The target is an NlpC/P60 family protein from Vibrio fluvialis.

Target sequence: MAFFYIYNQWQGVPYQLGGNTKRGVDCSAFVQIAYREAWQQPLPRTTSSQSQVGNAIKYKQAKYGDLVFFKTSRTTQHVGVYLGNKLFMHASTSKGVIISRLDNPYWASKFWQFRRIEDPPVVN

Starting nanobody sequence: QVQLQESGGGSVQAGGSLTLSCAASGYIYSIYIMGWFRQAPGKENEGVAAIIVSDGSTTYADSVKGRFTISRDNAKDTVYLRMNSLKPEDTAIYYCASLILPRGEDEIPLYWGQGTQVTVSS

Here is the predicted structure of the unmutated complex.
């Protein structure tokens, strides 16, 4: 329920490194906002810290609300919220807040992991 | 051109029932999520119910749980919202919304219907 409504409110918001507002948002800030508003669940601010919370989930066991992570370069990580059916919502560097497919060749080639938050601790 | 068409709105007394429908049409490659939002006078747009098309899983706003049911016709690009035990607080314009991949595109936009009025009198 809630992530679909968060997307409605945020779609098209442009990407901005370090941003956390409707004027611009980065990938981990968008995920942080989505989890806070949808599930009242705090997440750490950075993609690196977010990649360490909860439990790793096998690709075929991923479900609605899981975090999905990518390595977009040797030093750069990206994060989104999984919506099921190989869809994820995220703040894309090129298009802002959009929904993309995991089986798109670019995202498939960058896939790293899924994570599921079960009673997550507040980190940082 | 992808389009969403709502129908089934109207006026009903408190405690009554209505069923809304939303049909998707046009050059559709795939439909991922369909759902309903509503906007009451002087209030913000709120989510009501949604269905994930691939597995049929559903979600509801707390204010409608146990009273409203979203369902999908297996053979059609149509969803229904059966609304039972209607209250004056359910009075709103109801909008169908959907994540649809149009044919020839790789972006998945959010599409909206024009809305249908539901009025519940006490």
């Amino acid at each position: 329920m809630a992530f679909f409504y968060i997307y409605n409110q945020w779609q098209g918001v442009p990407y901005q490194l370090g941003g956390n507002t409707k004027r611009g948002v980065d990938c981990s800030a968008f995920v942080q906002i989505a989890y806070r508003e949808a599930w009242q669940q705090p997440l750490p601010r950075t993609t690196s810290s977010q990649s360490q919370v909860g439990n790793a989930i096998k690709y075929k066991q991923a479900k609605y609300g899981d975090l999905v992570f990518f390595k977009t370069s040797r030093t750069t990580q990206h994060v989104g919220v999984y919506l099921g059916n190989k869809l994820f919502m995220h703040a894309s560097t090129s298009k802002g807040v959009i929904i993309s497919r995991l089986d798109n060749p670019y995202w498939a080639s960058k896939f790293w992991q899924f994570r599921r938050i079960e009673d997550p601790p507040v980190v940082n | 051109q992808v389009q969403l068409q709502e129908s089934g709105g109207g006026s009903v007394q408190a405690g009554g029932s209505l069923t809304l429908s939303c049909a998707a049409s046009g050059y559709i490659y795939s439909i991922y999520i369909m759902g309903w939002f509503r906007q009451a006078p002087g209030k913000e747009n709120e989510g009501v119910a949604a269905i994930i098309v691939s597995d049929g899983s559903t979600t509801y706003a707390d204010s409608v749980k146990g009273r409203f049911t979203i369902s999908r016709d297996n053979a059609k690009d149509t969803v229904y919202l059966r609304m039972n035990s209607l209250k004056p607080e359910d009075t709103a314009i109801y909008y169908c919304a959907s994540l649809i991949l149009p044919r020839g595109e790789d972006e998945i936009p959010l599409y909206w219907g024009q809305g249908t009025q539901v009025t519940v009198s006490s």

Every structure and every outcome below is computed; no affinity has been measured, so each verdict is a prediction.

### Mutant 1: positions 32 and 110

The starting design is the first baseline. The replacements are Tyr32 to Thr in the binder's first loop (CDR1) and Leu110 to His in its third (CDR3). Tyr32 packs against the target's Asn85 and Leu87; Leu110 packs against the target's Phe4, Asn8 and Gln11. Does this mutant weaken or strengthen the binder's association with the target?

Prediction: It weakens it, and the baseline stays. Neither new side chain is placed with confidence. A likely reason is that both replacements give up nonpolar surface, though the pair cannot be separated.

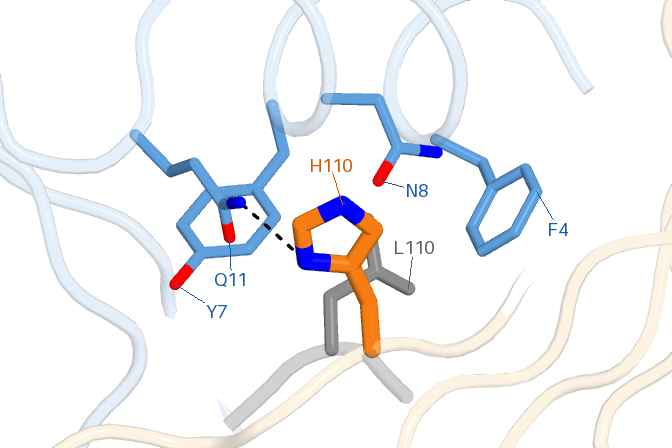
Leu110 to His in close-up, with the old side chain gray, the new one orange, and the target's Phe4, Tyr7, Asn8 and Gln11 blue. Only one of the repeated predictions is pictured each time, with dashes for its possible hydrogen bonds; the discussion ignores those that don't recur across predictions.

### Mutant 2: positions 54 and 103

Here the replacements are Ser54 to Val in the second loop (CDR2) and Arg103 to Pro in CDR3. Ser54 only grazes the target's Asn85, and Arg103 has no lasting contact. Is it true, as my colleague thinks, that this mutant binds more poorly than the baseline?

Prediction: Yes, your colleague is right; it is expected to bind less well, and the baseline is kept. Val54 still just grazes Asn85, Pro103 touches nothing steadily, and the binder's Asp106 even gains a hydrogen bond to the target's Asn104. These contacts do not explain the loss.

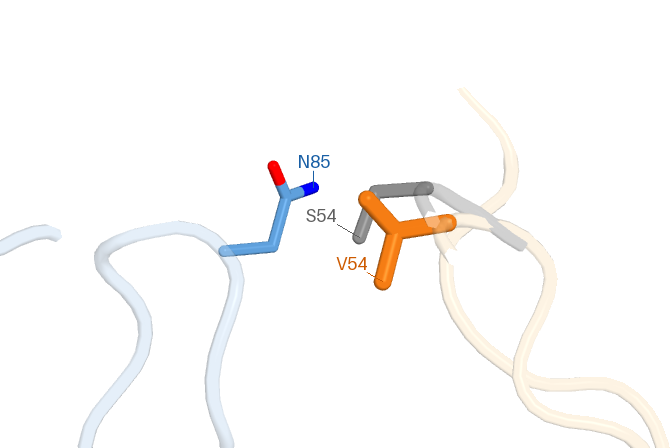
Ser54 to Val in close-up, beside the target's Asn85.

### Mutant 3: positions 52 and 108

The replacements are Ile52 to Leu in CDR2 and Ile108 to Leu in CDR3. Ile52 has no steady contact with the target, while Ile108 packs against the target's Leu87 and Ile99. What do they do to binding?

Prediction: They enhance it, and this mutant becomes the baseline. Leu52 now packs on the target's Met1. Leu108 keeps its packing, and its backbone gains hydrogen bonds to Tyr7 and to the backbone of Ile99. Elsewhere, the binder's Asn45, Asp106 and the backbone of Leu110 gain hydrogen bonds to the target's Asn8, Asn104 and Gln11. Leucine and isoleucine are equally large and greasy, so side-chain shape probably matters, but neither replacement can claim the credit alone.

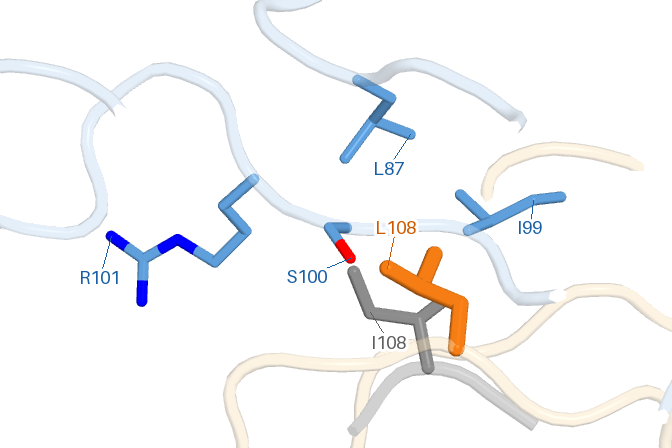
Ile108 to Leu in close-up, with the target's Leu87, Ile99, Ser100 and Arg101.

### Mutant 4: positions 35, 106 and 110

Three replacements come together: Gly35 to Asp in CDR1, and Asp106 to Glu and Leu110 to Thr in CDR3. Gly35 lies lightly against the target's Phe4. Asp106 hydrogen-bonds to Asn104. Leu110 packs against Phe4, Tyr7 and Asn8, and its backbone bonds to Gln11. Would this be considered an affinity-maturing change?

Prediction: No, it erodes predicted affinity by a large margin, so the baseline holds. None of the three new residues has a dependable placement. One plausible factor is polarity: Asp35 and Thr110 both bring it close to the aromatic ring of Phe4.

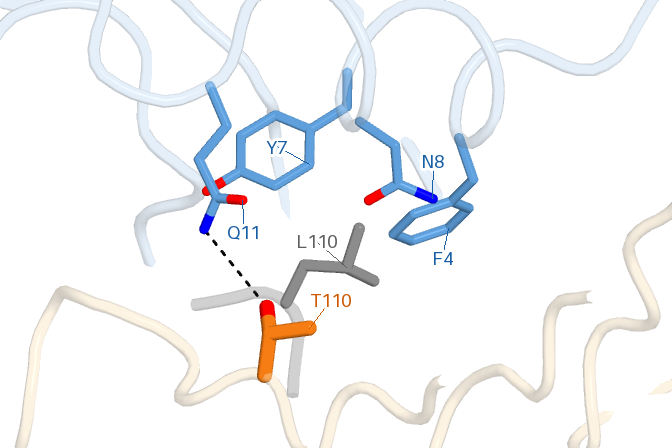
Leu110 to Thr in close-up, with the target's Phe4, Tyr7, Asn8 and Gln11.

### Mutant 5: positions 59 and 98

The replacements are Thr59 to Met in CDR2 and Ser98 to Phe in CDR3. Thr59 packs against the target's Met1 and Tyr5; Ser98 lightly touches Phe4. With both changed, does the binder become less sticky toward the target?

Prediction: Yes, less sticky, and the baseline remains. Met59 keeps Met1 but loses Tyr5, and Phe98 has no steady contact. Both new side chains are larger yet touch less, which suggests that the extra bulk is poorly accommodated.

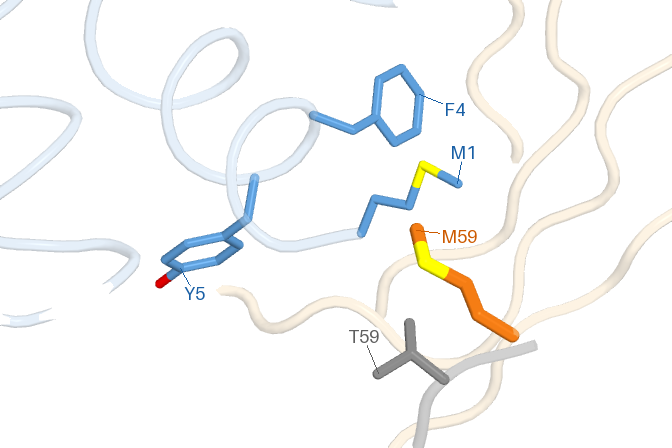
Thr59 to Met in close-up, with the target's Met1, Phe4 and Tyr5.

### Mutant 6: positions 51, 54 and 110

The replacements are Ile51 to Thr and Ser54 to Lys in CDR2, and Leu110 to Ile in CDR3. Ile51 brushes the target's Met1 and Ser54 brushes Asn85. Leu110 packs against Phe4, Tyr7 and Asn8, with a backbone hydrogen bond to Gln11. Is this mutant a poorer binder than the baseline?

Prediction: Yes, a poorer binder, so the baseline carries on. Lys54 gains a hydrogen bond to Asn85, and Ile110 keeps the packing. However, Thr51 loses its touch, the backbone bond to Gln11 goes, and so does the bond from the binder's Asn45 to the target's Asn8. The one new polar contact probably does not repay these losses.

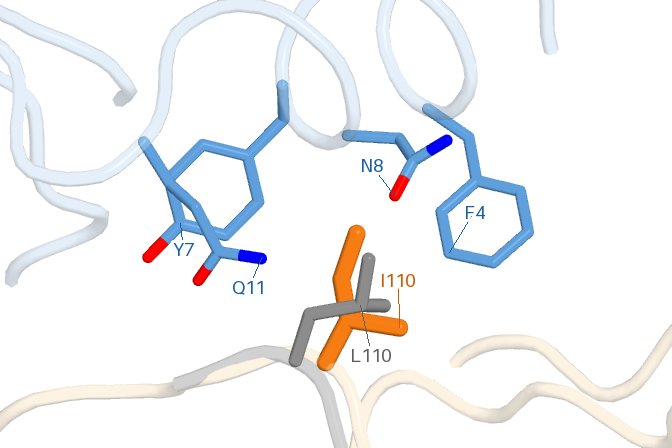
Leu110 to Ile in close-up, with the target's Phe4, Tyr7, Asn8 and Gln11.

### Mutant 7: positions 51 and 101

The replacements are Ile51 to Phe in CDR2 and Leu101 to Glu in CDR3. Ile51 brushes the target's Met1, and the binder's Leu101 packs against the target's Arg101. Do they weaken or strengthen the association?

Prediction: They weaken it greatly, and the baseline stands. Phe51 still only brushes Met1. Glu101 forms a salt bridge with the target's Arg101, as opposite charges can, and the binder's Tyr32 gains a hydrogen bond to that arginine. Meanwhile the hydrogen bonds from the binder's Asn45 and Asp106 to the target's Asn8 and Asn104 disappear. Those losses may contribute, but they hardly account for so large a drop.

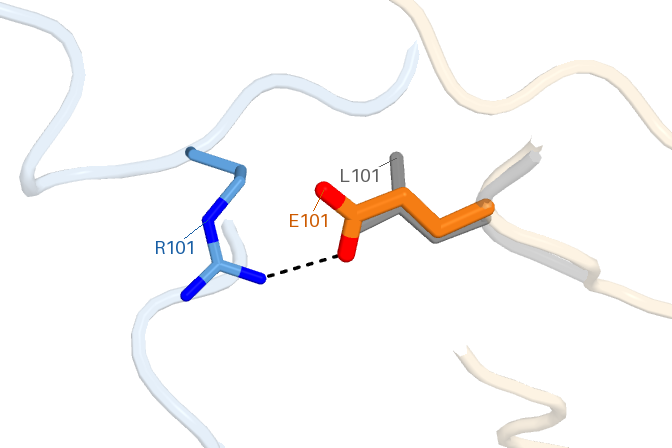
Leu101 to Glu in close-up, with the target's Arg101.

### Mutant 8: positions 33 and 99

The replacements are Ile33 to Val in CDR1 and Leu99 to Met in CDR3. Ile33 packs against the target's Phe4; Leu99 packs against Phe3, Tyr7 and Ile99. My colleague thinks this mutant binds more poorly than the baseline. Is that so?

Prediction: Yes, your colleague is right, and the expected loss is large. The baseline is unchanged. Neither new side chain is confidently placed. Valine is smaller than isoleucine, so weaker packing on Phe4 is one possible cause.

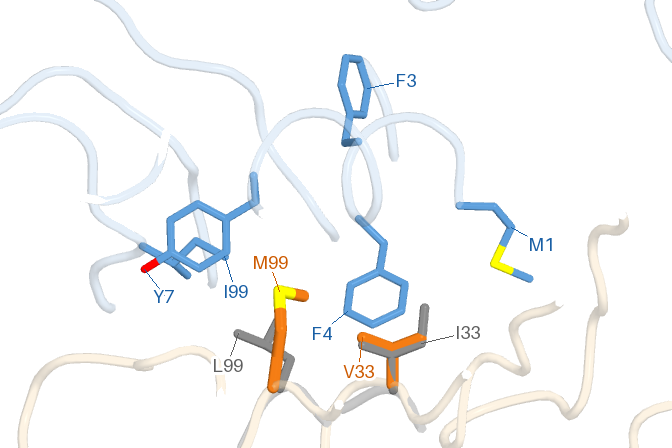
Leu99 to Met and Ile33 to Val in close-up, with the target's Met1, Phe3, Phe4, Tyr7 and Ile99.

### Mutant 9: positions 35, 57 and 97

The replacements are Gly35 to His in CDR1, Ser57 to Asn in CDR2 and Ala97 to Val in CDR3. Gly35 and Ala97 each lightly touch the target's Phe4, and Ser57 lightly touches Met1. What do they do to binding?

Prediction: They impair it, leaving the baseline in place. His35 now packs on Phe4, Val97 still touches it lightly, and Asn57 loses Met1. The binder's Ala50 no longer packs on Phe4, and Asn45 loses its hydrogen bond to the target's Asn8. Perhaps the bulkier His35 takes up space on Phe4 at the expense of Ala50.

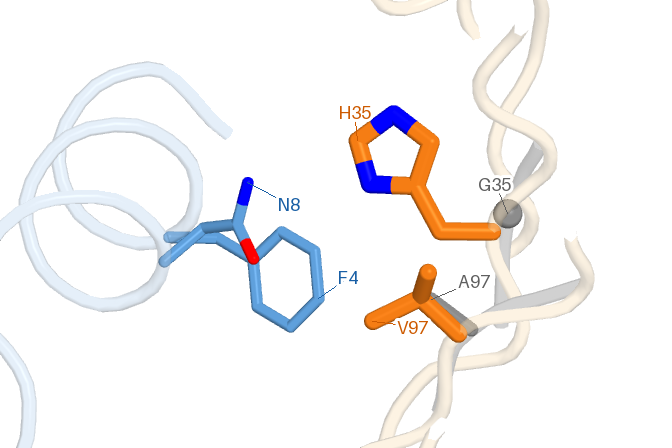
Gly35 to His and Ala97 to Val in close-up, with the target's Phe4 and Asn8.

### Mutant 10: positions 32, 52 and 109

The replacements are Tyr32 to Pro in CDR1, Leu52 to Ile in CDR2 and Pro109 to Tyr in CDR3. Tyr32 packs against the target's Asn85 and Leu87, Leu52 against Met1, and Pro109 just reaches Tyr7 and Gln11. Would this count as affinity maturation?

Prediction: No, it erodes predicted affinity severely, and the baseline survives. No replacement settles into a reliable position. Proline lacks tyrosine's large aromatic ring, which may be part of the problem.

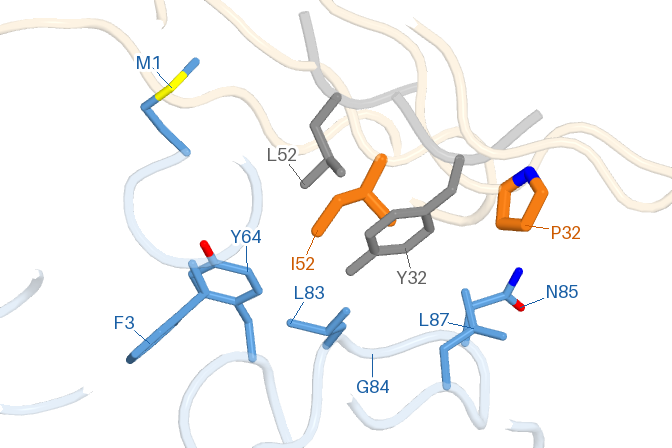
Tyr32 to Pro and Leu52 to Ile in close-up, with the target's Met1, Phe3, Tyr64, Leu83, Gly84, Asn85 and Leu87.

### Mutant 11: positions 51 and 54

Both replacements are in CDR2: Ile51 to Gln and Ser54 to Ala. Ile51 brushes the target's Met1 and Ser54 brushes Asn85. If you can, please tell me: does the binder become less sticky?

Prediction: Yes, less sticky, so the baseline is retained. Gln51 loses Met1, while Ala54 still brushes Asn85. The hydrogen bond from the binder's Asn45 to the target's Asn8 is also lost. Polar glutamine is probably a poorer neighbor for Met1 than greasy isoleucine.

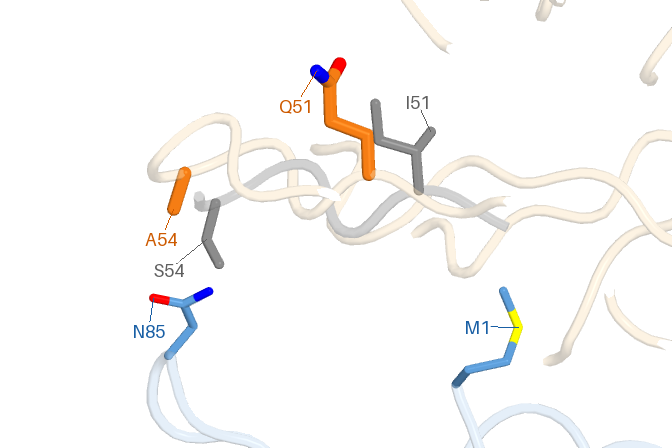
Ser54 to Ala and Ile51 to Gln in close-up, with the target's Met1 and Asn85.

### Mutant 12: positions 57, 108 and 109

The replacements are Ser57 to Ile in CDR2, and Leu108 to Ile and Pro109 to Lys in CDR3. Ser57 lightly touches the target's Met1, and Pro109 lightly touches Tyr7 and Gln11. Leu108 packs against Leu87 and Ile99, with backbone hydrogen bonds to Tyr7 and Ile99. Is this a poorer binder than the baseline?

Prediction: Yes, a much poorer one, and the baseline persists. Ile108 keeps its packing but loses both backbone bonds; Ile57 and Lys109 lose their touches. The binder's Leu110 exchanges packing on Tyr7 for Gln11, Glu107 no longer packs on Ile98, and Asn45 loses its bond to Asn8. The missing backbone bonds are a likely contributor.

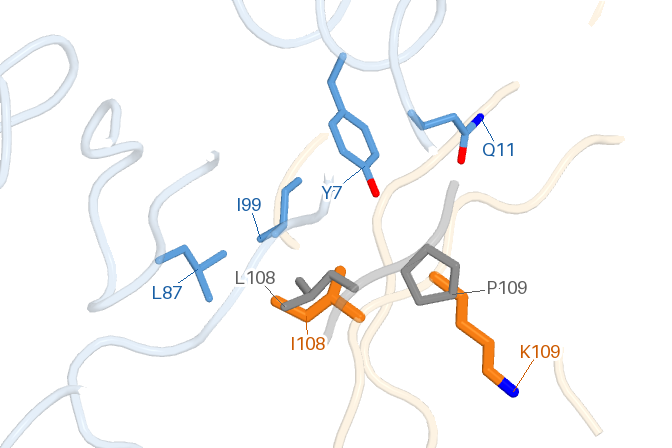
Leu108 to Ile and Pro109 to Lys in close-up, with the target's Tyr7, Gln11, Leu87 and Ile99.

### Mutant 13: positions 32, 54 and 109

The replacements are Tyr32 to Arg in CDR1, Ser54 to Thr in CDR2 and Pro109 to Asn in CDR3. Tyr32 packs against the target's Asn85 and Leu87; Ser54 grazes Asn85, and Pro109 grazes Tyr7 and Gln11. Is the association weakened or strengthened?

Prediction: Weakened, by a large margin, and the baseline stays put. None of the new residues is placed with confidence. Arginine puts a charge where an aromatic ring met Leu87, a plausible part of the loss.

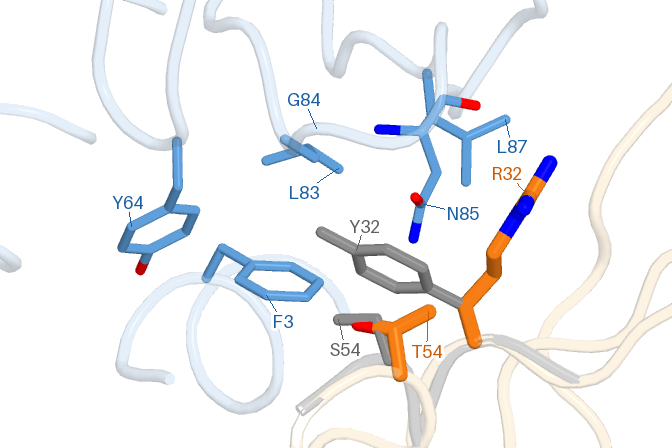
Tyr32 to Arg and Ser54 to Thr, the mutant laid onto the earlier design's pose, with the target's Phe3, Tyr64, Leu83, Gly84, Asn85 and Leu87.

### Mutant 14: positions 52 and 108

The replacements are Leu52 to Thr in CDR2 and Leu108 to Arg in CDR3. Leu52 packs against the target's Met1. Leu108 packs against Leu87 and Ile99 and makes backbone hydrogen bonds to Tyr7 and Ile99. Does this mutant bind more poorly than the baseline, as my colleague believes?

Prediction: Yes, your colleague is right; binding is expected to be far poorer, and the baseline is untouched. Neither residue finds a trustworthy placement. A charged arginine probably suits greasy Leu87 and Ile99 badly.

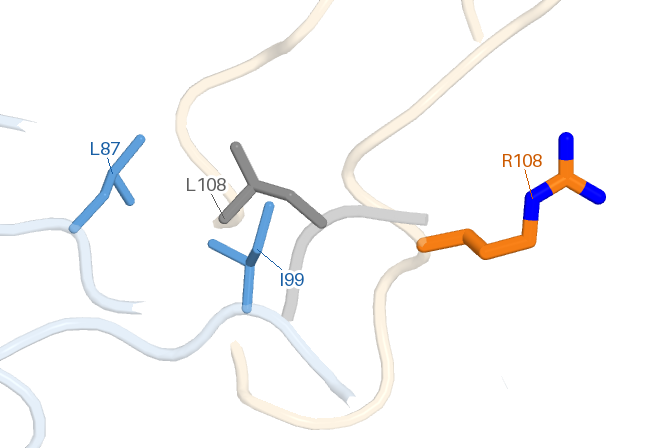
Leu108 to Arg in close-up, with the target's Leu87 and Ile99.

### Mutant 15: positions 58, 106 and 107

The replacements are Thr58 to Val in CDR2, and Asp106 to Gln and Glu107 to Tyr in CDR3. Thr58 lightly touches the target's Met1, and Asp106 hydrogen-bonds to Asn104. Glu107 packs against Lys95 and Ile98 and forms a salt bridge with Lys95. What do the three do to binding?

Prediction: They impair it badly, and the baseline remains. No new side chain is reliably positioned. Two negative charges are gone, and uncharged Tyr107 cannot form a salt bridge with Lys95, which likely hurts.

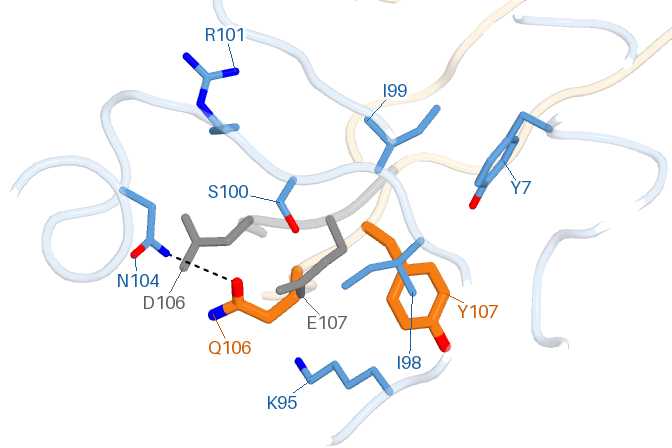
Glu107 to Tyr and Asp106 to Gln in close-up, with the target's Tyr7, Lys95, Ile98, Ile99, Ser100, Arg101 and Asn104.

### Mutant 16: positions 57, 99 and 105

The replacements are Ser57 to Asn in CDR2, and Leu99 to Ile and Glu105 to Thr in CDR3. Ser57 lightly touches the target's Met1, and Glu105 lightly touches Arg101. Leu99 packs against Phe3, Tyr7 and Ile99. Would this be considered an affinity-maturing change?

Prediction: Yes, it matures predicted affinity, and this mutant becomes the baseline. The binder's Ile99 now packs on Phe4 instead of Phe3, keeping Tyr7 and Ile99. Asn57 loses Met1, Thr105 still touches Arg101 lightly, and Asp106 now packs on Asn104. Yet Tyr32 loses its packing on Asn85, and the hydrogen bonds from Asn45 to Asn8 and from Leu110's backbone to Gln11 vanish. With gains and losses mixed, the contacts do not clearly explain the improvement or single out a replacement.

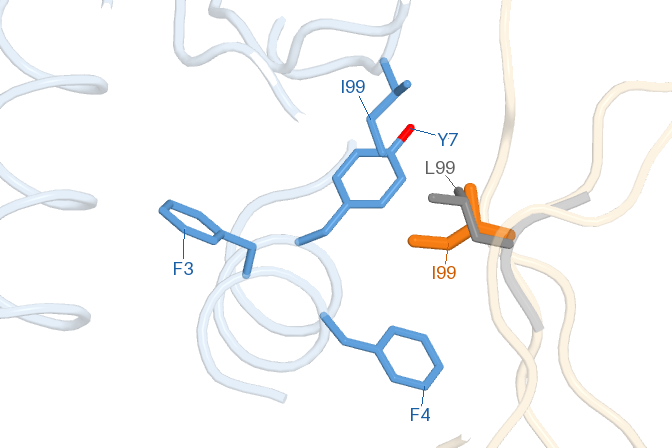
Leu99 to Ile in close-up, with the target's Phe3, Phe4, Tyr7 and Ile99.

### Mutant 17: positions 35 and 98

The replacements are Gly35 to Leu in CDR1 and Ser98 to Leu in CDR3. Both original residues lightly touch the target's Phe4. Does the binder become less sticky with this pair?

Prediction: Yes, far less sticky, and the baseline is kept. Neither leucine is placed with confidence. Both are much larger than what they replace, so crowding near Phe4 is a reasonable suspicion.

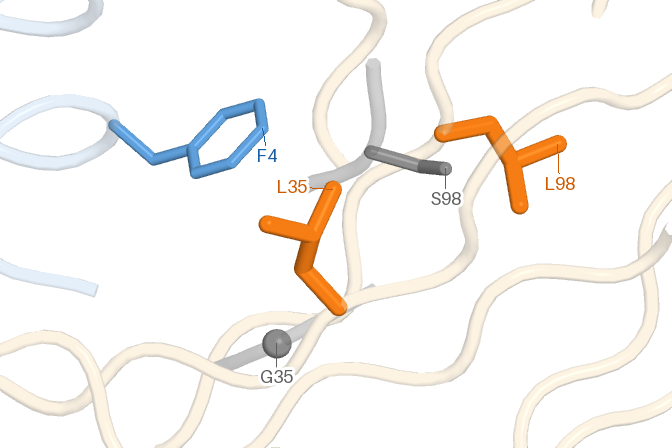
Gly35 to Leu and Ser98 to Leu in close-up, with the target's Phe4.

### What this target wants from a binder

The best design overall is mutant 16, which also carries Leu52 and Leu108 from mutant 3. It is predicted to be far better than the start, with moderate confidence in its interface.

Final nanobody sequence: QVQLQESGGGSVQAGGSLTLSCAASGYIYSIYIMGWFRQAPGKENEGVAAILVSDGNTTYADSVKGRFTISRDNAKDTVYLRMNSLKPEDTAIYYCASIILPRGTDELPLYWGQGTQVTVSS

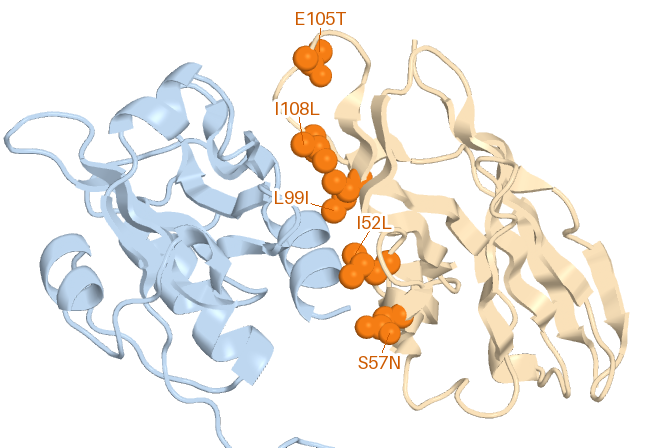
The whole final complex, with the target pale blue, the binder pale orange, and the side chains that differ from the start shown as orange spheres.

The predictions favor a greasy center. Ile33, Phe37, Ala50 and Ile99 of the binder pack on the target's Phe4, and Leu108 packs on Leu87 and Ile99. Leucine looks better than isoleucine at 108, and perhaps at 52, though other replacements always came along. At 99, isoleucine appears in the best design, while methionine appears in a much poorer one. Leu110 is best left alone: His, Thr and Ile all appear in losing mutants. So do Thr, Pro and Arg at 32, where a tyrosine is favored.

At the rim, charge should match charge. Glu107 pairs with the target's Lys95, and in the final model Asp106 pairs with Arg101; mutants that changed either acid fared much worse. A new salt bridge is no guarantee, as Glu101 shows.

Avoid bulk or charge at Gly35, larger side chains at Ser98, and polar ones at Ile51. Positions 54 and 109 yielded no gain with anything tried. Asn57 appears in both a losing and a winning mutant, so its own effect remains open.